The chemical problem at this site is that greasy and charged surfaces lie side by side. The target is a phage tail assembly protein from Brevundimonas. Its helices and C-terminal tail offer Y69, L72, L97, Y109, L117 and L119 for hydrophobic packing, but R18, E103 and the acidic loop D10–E12 sit close by and need polar or charged partners. The binder is a nanobody, and both chains are numbered sequentially. All structures and binding effects described here were computed, and none has been confirmed by experiment.

Target sequence: MSDTELQSGDDEAPAFERGVDDNGRAWVKVPLQRPLQRADNKYDHVIVRAPLGSDYQGTSLSAIHQADYNALCVVIPRITEPVIHKQDLQRMPSDDLAMISGEVVAFLYTRAQRRQLGLTE

Starting nanobody sequence: QVQLQESGGGLVQPGGSLRLSCAASGFPFSPLNLRWYRQAPGEEREFVAFIANVGDGTNYADSVKGRFTISRDNGKNTLYLQMNSLKPEDTAVYFCVAQLSSRLASWGQGTQVTVSS

Here is the predicted structure of the unmutated complex.
Amino acid sequence: MSDTELQSGDDEAPAFERGVDDNGRAWVKVPLQRPLQRADNKYDHVIVRAPLGSDYQGTSLSAIHQADYNALCVVIPRITEPVIHKQDLQRMPSDDLAMISGEVVAFLYTRAQRRQLGLTE
Amino acid sequence: QVQLQESGGGLVQPGGSLRLSCAASGFPFSPLNLRWYRQAPGEEREFVAFIANVGDGTNYADSVKGRFTISRDNGKNTLYLQMNSLKPEDTAVYFCVAQLSSRLASWGQGTQVTVSS
């Protein structure tokens, strides 16, 4: 299953699975177009968790709001399961990187803010 | 509210070129993933091109590769589609789409492109 052409029903694509863990931390399951290989395991998705204050150390909320690549390289390894390392990001297909980064930025907006801005839920 | 306005469509002869624009307002532009879709009469919407919010990554439908170029200017909050070597089968309404997450997206109203001799 390659990129967006095989997903030509993108306007009908299902939303990513989301939830809240036992500690109240929001998460989203992001499918990967190119599976992530870890030792004997192959992951066709990654869990992205809502960043906590400490996850931003060494960067800024403003940079994350702009989807700054260097800022995302600091934060993404801290909030993904399996861990996505900087070297993984450097080789990641642009579709996968775009989806992960969009979800990270989306965590910075409350549900009310997203509705007020006209983004569909 | 995210507002998307396409422009630059029109009538062009086969082999000609057009440049579509999509002006965005009402939401920060730089974090948005951006796409062009098109829809011919009686057909379903078809993916055309994608440009990522980070890394300047792009992707294209096979039917347009090498002929179309997607780009963005974050300083002008504008998405572009440069369409070269146009064919009659490119005739469609072209929509820009802005997406933050898998379910947070907005569609423009579309601009007509007609390729006819």

In the starting model, CDR1 and CDR2 covered the helices, while CDR3 ran between R18, E103 and the C-terminal tail.

### Variant 1: N53→R/V54→S

Both replacements were in CDR2. N53 packed on target A67 and hydrogen-bonded to target S101, while V54 sat against Y69, L72 and L97. The variant was a far poorer predicted binder, so the starting sequence remained the parent sequence. The model found no reliable placement, leaving no new contacts to read. Serine is smaller and more polar than valine, which may have suited the greasy pocket badly, but the two changes cannot be separated.

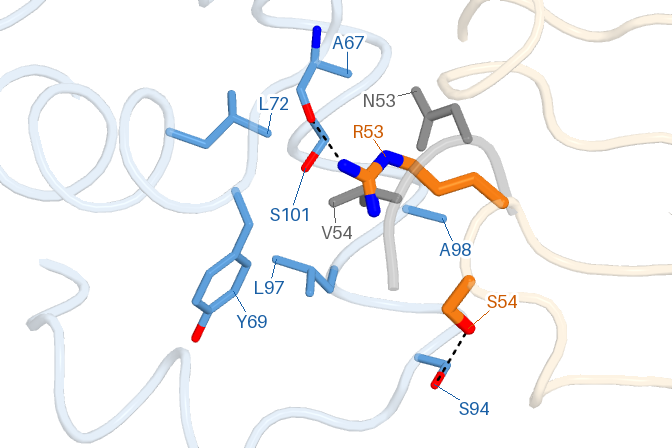
N53→R/V54→S near target residues A67, Y69, L72, L97 and S101, with the old side chains gray, the new ones orange and the target's residues blue. Dashes in these pictures mark polar contacts in a single prediction; a bond that most other predictions lack is treated as absent in the text.

### Variant 2: A52→P/G55→L/A105→K

A52, in CDR2, made only slight contact with S94 and A98. G55 (CDR2) and A105 (CDR3) had no steady target contact. Predicted binding was stronger, and this variant became the parent sequence. P52 touched the same two residues as lightly as before, K105 grazed G9, and L55 packed on Y69 and L97. That new hydrophobic contact probably helped, although the three replacements were not tested apart.

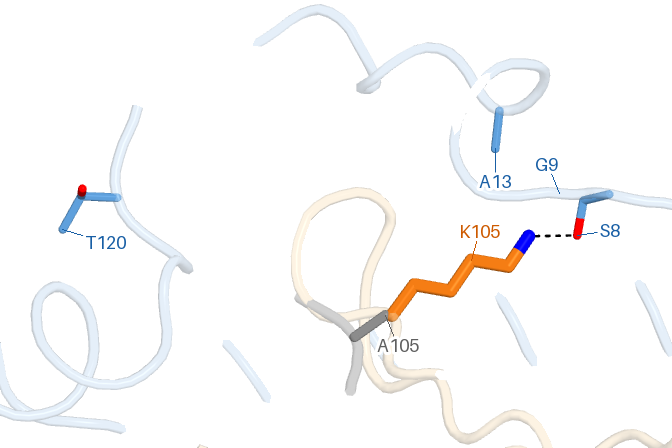
A105→K near target residues S8, G9, A13 and T120.

### Variant 3: N33→R/L104→N

N33, in CDR1, packed on A98 and hydrogen-bonded to its backbone. L104, in CDR3, packed on L119. The pair was predicted to destabilize the complex, and the parent sequence was retained. The binder shifted: R33 packed on A98 and M99, N104 lay against G118 and L119, and F50 and N53 lost their packing on D95 and A67. A polar asparagine is probably a weaker partner for L119 than leucine, but arginine's share is unknown.

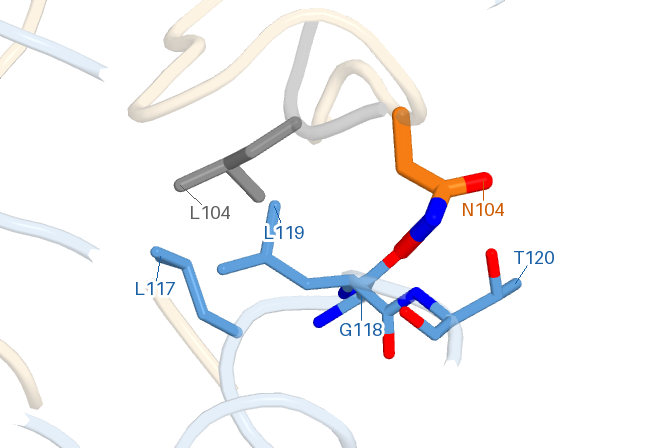
L104→N near target residues L117, G118, L119 and T120.

### Variant 4: F27→V/L55→M/N59→M

F27 (CDR1) packed on Y109 and L117, L55 (CDR2) on Y69 and L97, and N59 (CDR2) lightly touched L6 and D95. Predicted affinity was lower, so the parent sequence stood. V27 kept L117 but lost Y109, M55 kept only Y69, and M59 packed on L6. The smaller, non-aromatic valine may have covered the surface less well, though any of the three could have contributed.

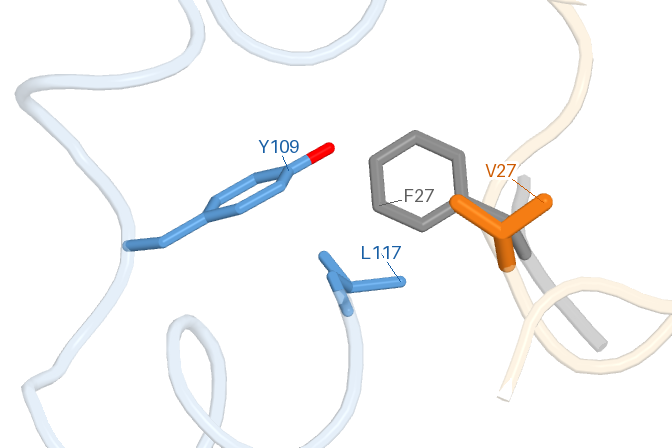
F27→V near target residues Y109 and L117.

### Variant 5: S30→Y/N53→G/S101→P

S30 (CDR1) brushed Q66. N53 (CDR2) packed on A67 and hydrogen-bonded to target S101. The binder's own S101 (CDR3) lightly touched E103, A106 and L119. This combination was a much poorer predicted binder and was not carried forward. The interface could not be modelled reliably. Proline restricts the backbone and has no side-chain hydroxyl, which may have disturbed CDR3, but the cause cannot be assigned to one position.

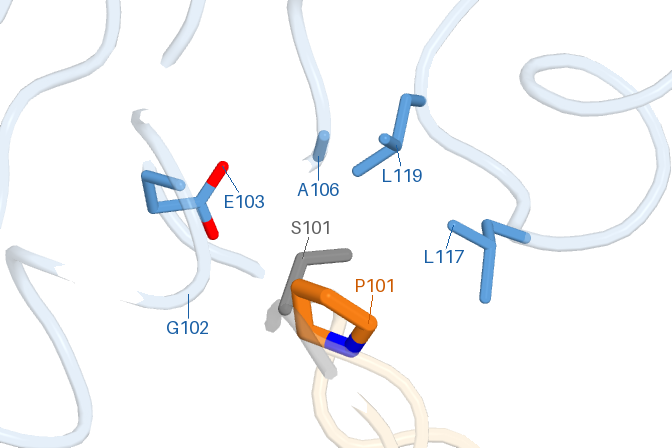
S101→P near target residues G102, E103, A106, L117 and L119.

### Variant 6: N33→D

This single replacement returned to CDR1, where N33 packed on A98 and hydrogen-bonded to its backbone. It was predicted to stabilize the complex by a large margin, and it became the parent sequence. D33 kept the packing but not the hydrogen bond. Elsewhere, binder S101 gained packing on M99 and a hydrogen bond to its backbone, while S102 lost its contact with A15 and its hydrogen bond to the backbone of F16. The gain belongs to D33, yet these mixed contacts do not fully explain its size.

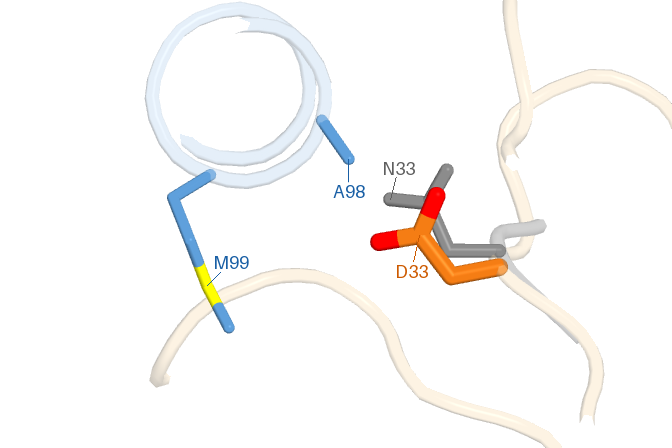
N33→D near target residues A98 and M99.

### Variant 7: F27→M/S101→R/R103→L

F27 packed on Y109, L117 and L119. Binder S101 packed on M99, G102 and E103, with hydrogen bonds to E103 and the backbone of M99. Binder R103 formed a salt bridge with target E103 and hydrogen bonds with T120, despite lying near R18 and R114. Predicted binding was far weaker, and the parent sequence was kept. No dependable pose emerged. Leucine cannot form the salt bridge to E103, a plausible part of the loss alongside the other two changes.

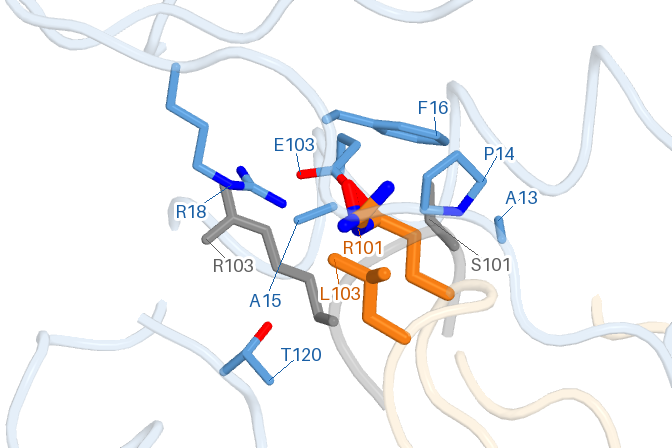
S101→R/R103→L near target residues A13, P14, A15, F16, R18, E103 and T120.

### Variant 8: V54→I/Q99→R/K105→L

V54 packed on A67 and L97, Q99 (CDR3) skimmed P14 and M99, and K105 lay against D11, E12 and A13. The triple replacement was predicted to destabilize the complex strongly, leaving the parent sequence in place. I54 kept its neighbors, R99 only grazed D10, and L105 moved to slight contact with L117 and L119. The pose shifted, and R45 lost its salt bridge with D11. Removing lysine's positive charge beside an acidic loop may have contributed.

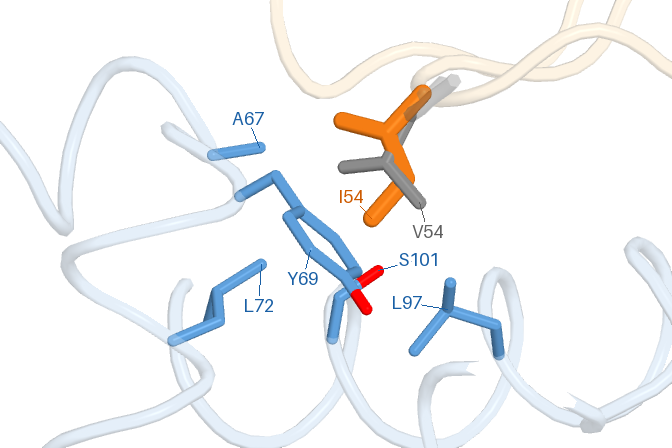
V54→I near target residues A67, Y69, L72, L97 and S101.

### Variant 9: L34→F/N53→A

L34, in CDR1, had no steady target contact. N53 still packed on A67 and hydrogen-bonded to target S101. The pair was a better predicted binder and became the parent sequence. F34 also stayed off the target, and A53 made only light contact with A67. V54 gained packing on L72, while D33 lost its packing on A98. The hydrogen bond from N53 was evidently dispensable in this pairing, but the contacts do not show where the gain arose.

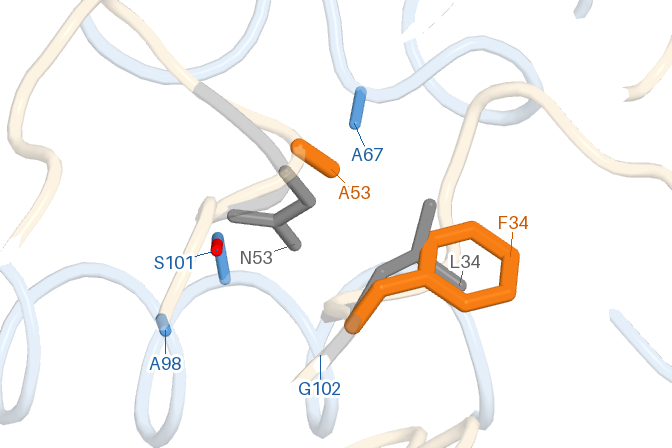
L34→F/N53→A near target residues A67, A98, S101 and G102.

### Variant 10: S102→E

S102, in CDR3, packed on F16. Its side chain hydrogen-bonded to R18 and E103, and its backbone to E103 and T120. With this one replacement, predicted affinity was much lower, and the parent sequence was unchanged. E102 gained a salt bridge with R18 but sat near the like-charged E103. The pose moved, and contacts from S30 to Q66 and from P31 to V105 disappeared. Repulsion from E103 probably offset the attraction to R18.

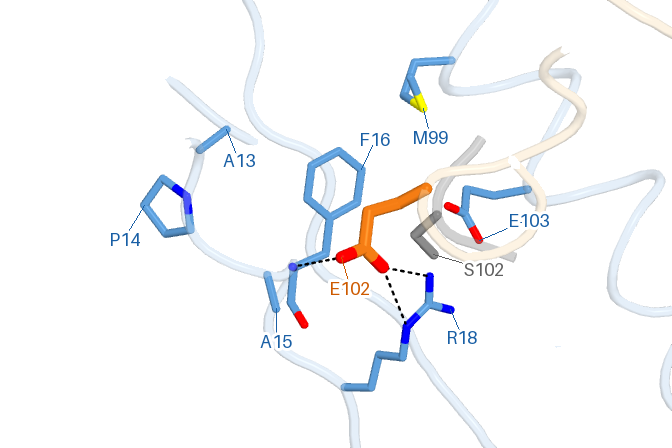
S102→E near target residues A13, P14, A15, F16, R18, M99 and E103.

### Variant 11: F27→L/L55→V/S101→T

F27 packed on Y109, L117 and L119, and L55 on Y69. Binder S101 packed on M99, G102 and E103, and hydrogen-bonded to E103 and the backbone of M99. The complex was predicted to be greatly destabilized, so the parent sequence held. L27 lost L119, V55 touched Y69 and L97, and T101 kept only packing on E103. Threonine's extra bulk may have fitted poorly, although all three changes are entangled with a shifted pose.

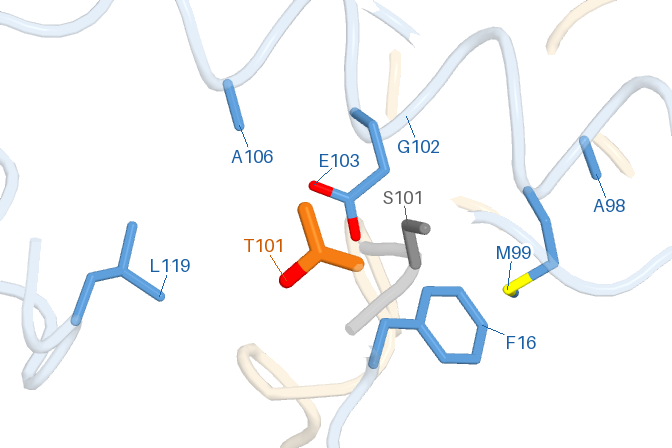
S101→T near target residues F16, A98, M99, G102, E103, A106 and L119.

### Variant 12: S30→N/P31→L/Q99→R

S30 packed on Q66 and P31 on V105, both from CDR1, while Q99 only skimmed P14 and M99. The variant was a poorer predicted binder and was set aside. Its contacts nevertheless grew: N30 hydrogen-bonded to the backbone of H65, L31 packed on H65, A67 and V105, and R99 formed a salt bridge with E5. The contacts do not explain the loss.

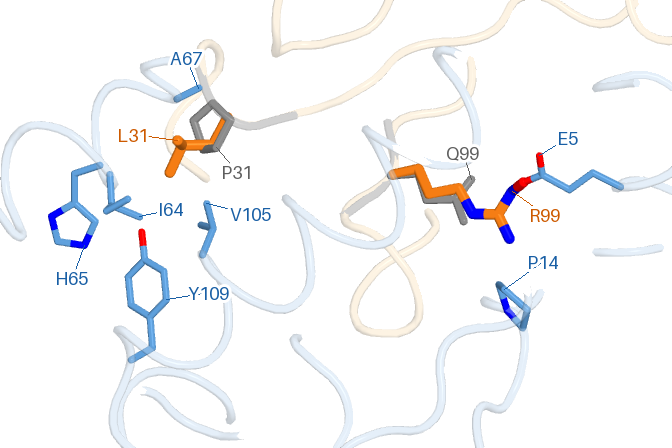
P31→L/Q99→R near target residues E5, P14, H65, A67, V105 and Y109.

### Variant 13: G57→D/L100→F

G57, in CDR2, made a backbone hydrogen bond to S94. L100, in CDR3, packed on G102, V105 and A106. Predicted binding was far weaker, and the parent sequence was retained. D57 hydrogen-bonded to S94 through its side chain, and F100 added Y109 and L119 to its contacts. However, F27 lost Y109 and R103 lost its packing on R18. The larger phenylalanine may have crowded its neighbors, but D57 could also be responsible.

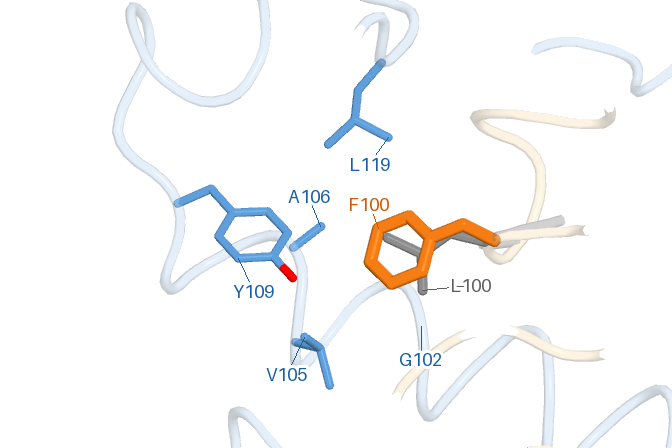
L100→F near target residues G102, V105, A106, Y109 and L119.

### Variant 14: D33→N/R35→K

D33 lightly touched A98, and R35, also in CDR1, lightly touched D95 and M99. Predicted affinity was lower, so both original residues stayed. N33 regained packing on A98 and a hydrogen bond to its backbone, whereas K35 had no steady contact. Binder S101 lost its packing and hydrogen bond at M99. Losing the negative charge at position 33 may have mattered, but lysine's effect was not isolated.

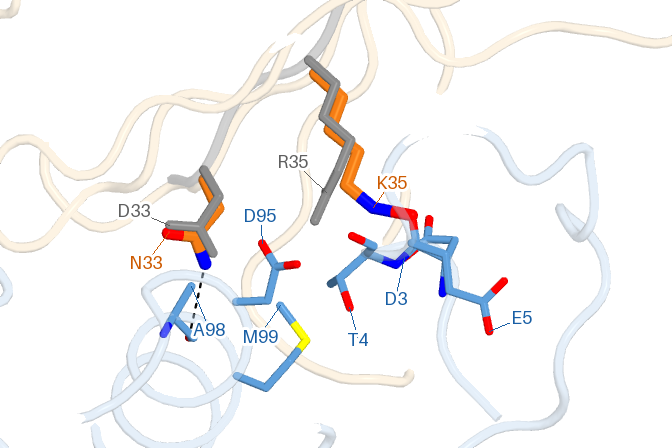
D33→N/R35→K near target residues D95, A98 and M99.

### Variant 15: F27→R

F27 packed on Y109, L117 and L119. Replacing it alone was predicted to destabilize the complex severely, and the parent sequence remained. R27 packed on L117 and hydrogen-bonded to its backbone but lost Y109 and L119. A charged side chain is probably a poor substitute for an aromatic ring on this largely hydrophobic patch.

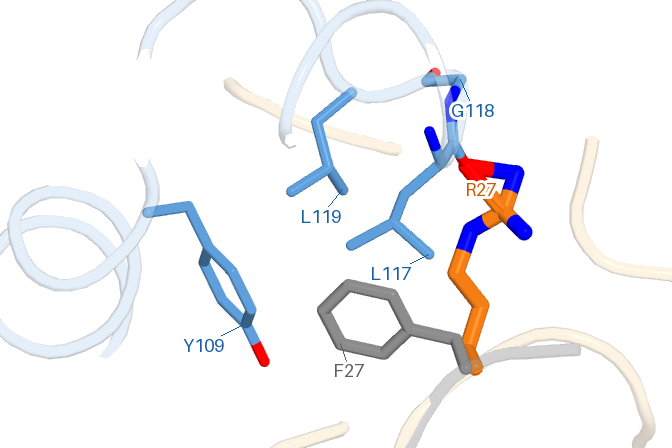
F27→R near target residues Y109, L117, G118 and L119.

### Variant 16: S102→M

S102 packed on F16, with side-chain hydrogen bonds to R18 and E103 and backbone hydrogen bonds to E103 and T120. The single replacement gave weaker predicted binding and was not adopted. M102 packed on A13, F16 and M99, but the hydrogen bonds were gone. Methionine cannot replace serine's polar contacts with R18 and E103, which probably outweighed the added packing.

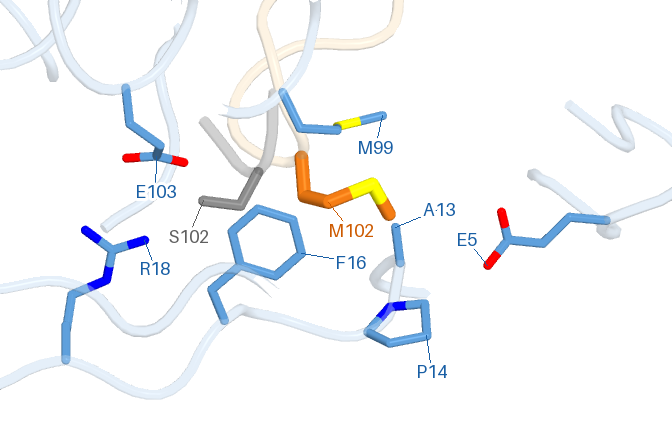
S102→M near target residues A13, F16, R18, M99 and E103.

### The overall best sequence

The best predicted binder was the sequence from variant 9, carrying N33→D, L34→F, A52→P, N53→A, G55→L and A105→K. Its predicted binding was far stronger than that of the starting sequence.

Final nanobody sequence: QVQLQESGGGLVQPGGSLRLSCAASGFPFSPLDFRWYRQAPGEEREFVAFIPAVLDGTNYADSVKGRFTISRDNGKNTLYLQMNSLKPEDTAVYFCVAQLSSRLKSWGQGTQVTVSS

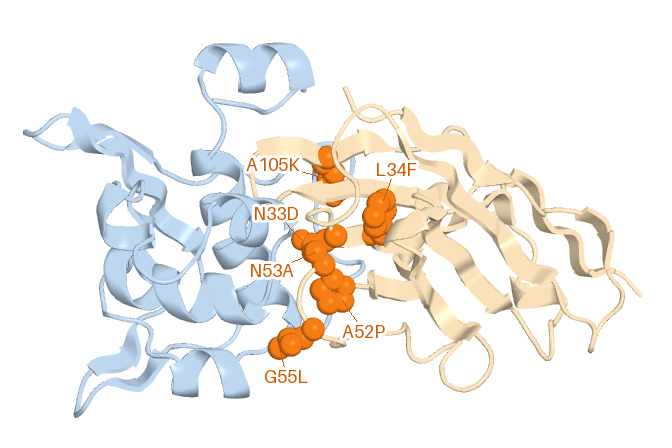
The whole final complex, with the target pale blue, the binder pale orange and the side chains that differ from the start shown as orange spheres.

### What this target wants from a binder

The predictions favor an aromatic phenylalanine at position 27, against Y109, L117 and L119. Arginine alone was much worse there, and valine, methionine and leucine each appeared in losing combinations. Position 33 favors aspartate, the clearest single gain, though its contacts do not fully explain why.

At position 102 they favor a small, polar serine between R18 and E103. Glutamate and methionine each lost when tested alone, so neither added negative charge nor greasy bulk is advisable.

Other lessons are less certain because replacements came together. Valine at 54 and leucine at 55 suit the hydrophobic patch around Y69 and L97, and leucine at 104 suits L119. Serine at 101 seems best left alone, since proline, arginine and threonine all appeared in much weaker combinations. Arginine at 103 can pair with E103, and lysine at 105 suits the acidic loop. Position 53 tolerates alanine, at least alongside F34. Finally, extra contacts alone are a poor guide: several variants gained packing, or even a salt bridge, and were still predicted to bind less well.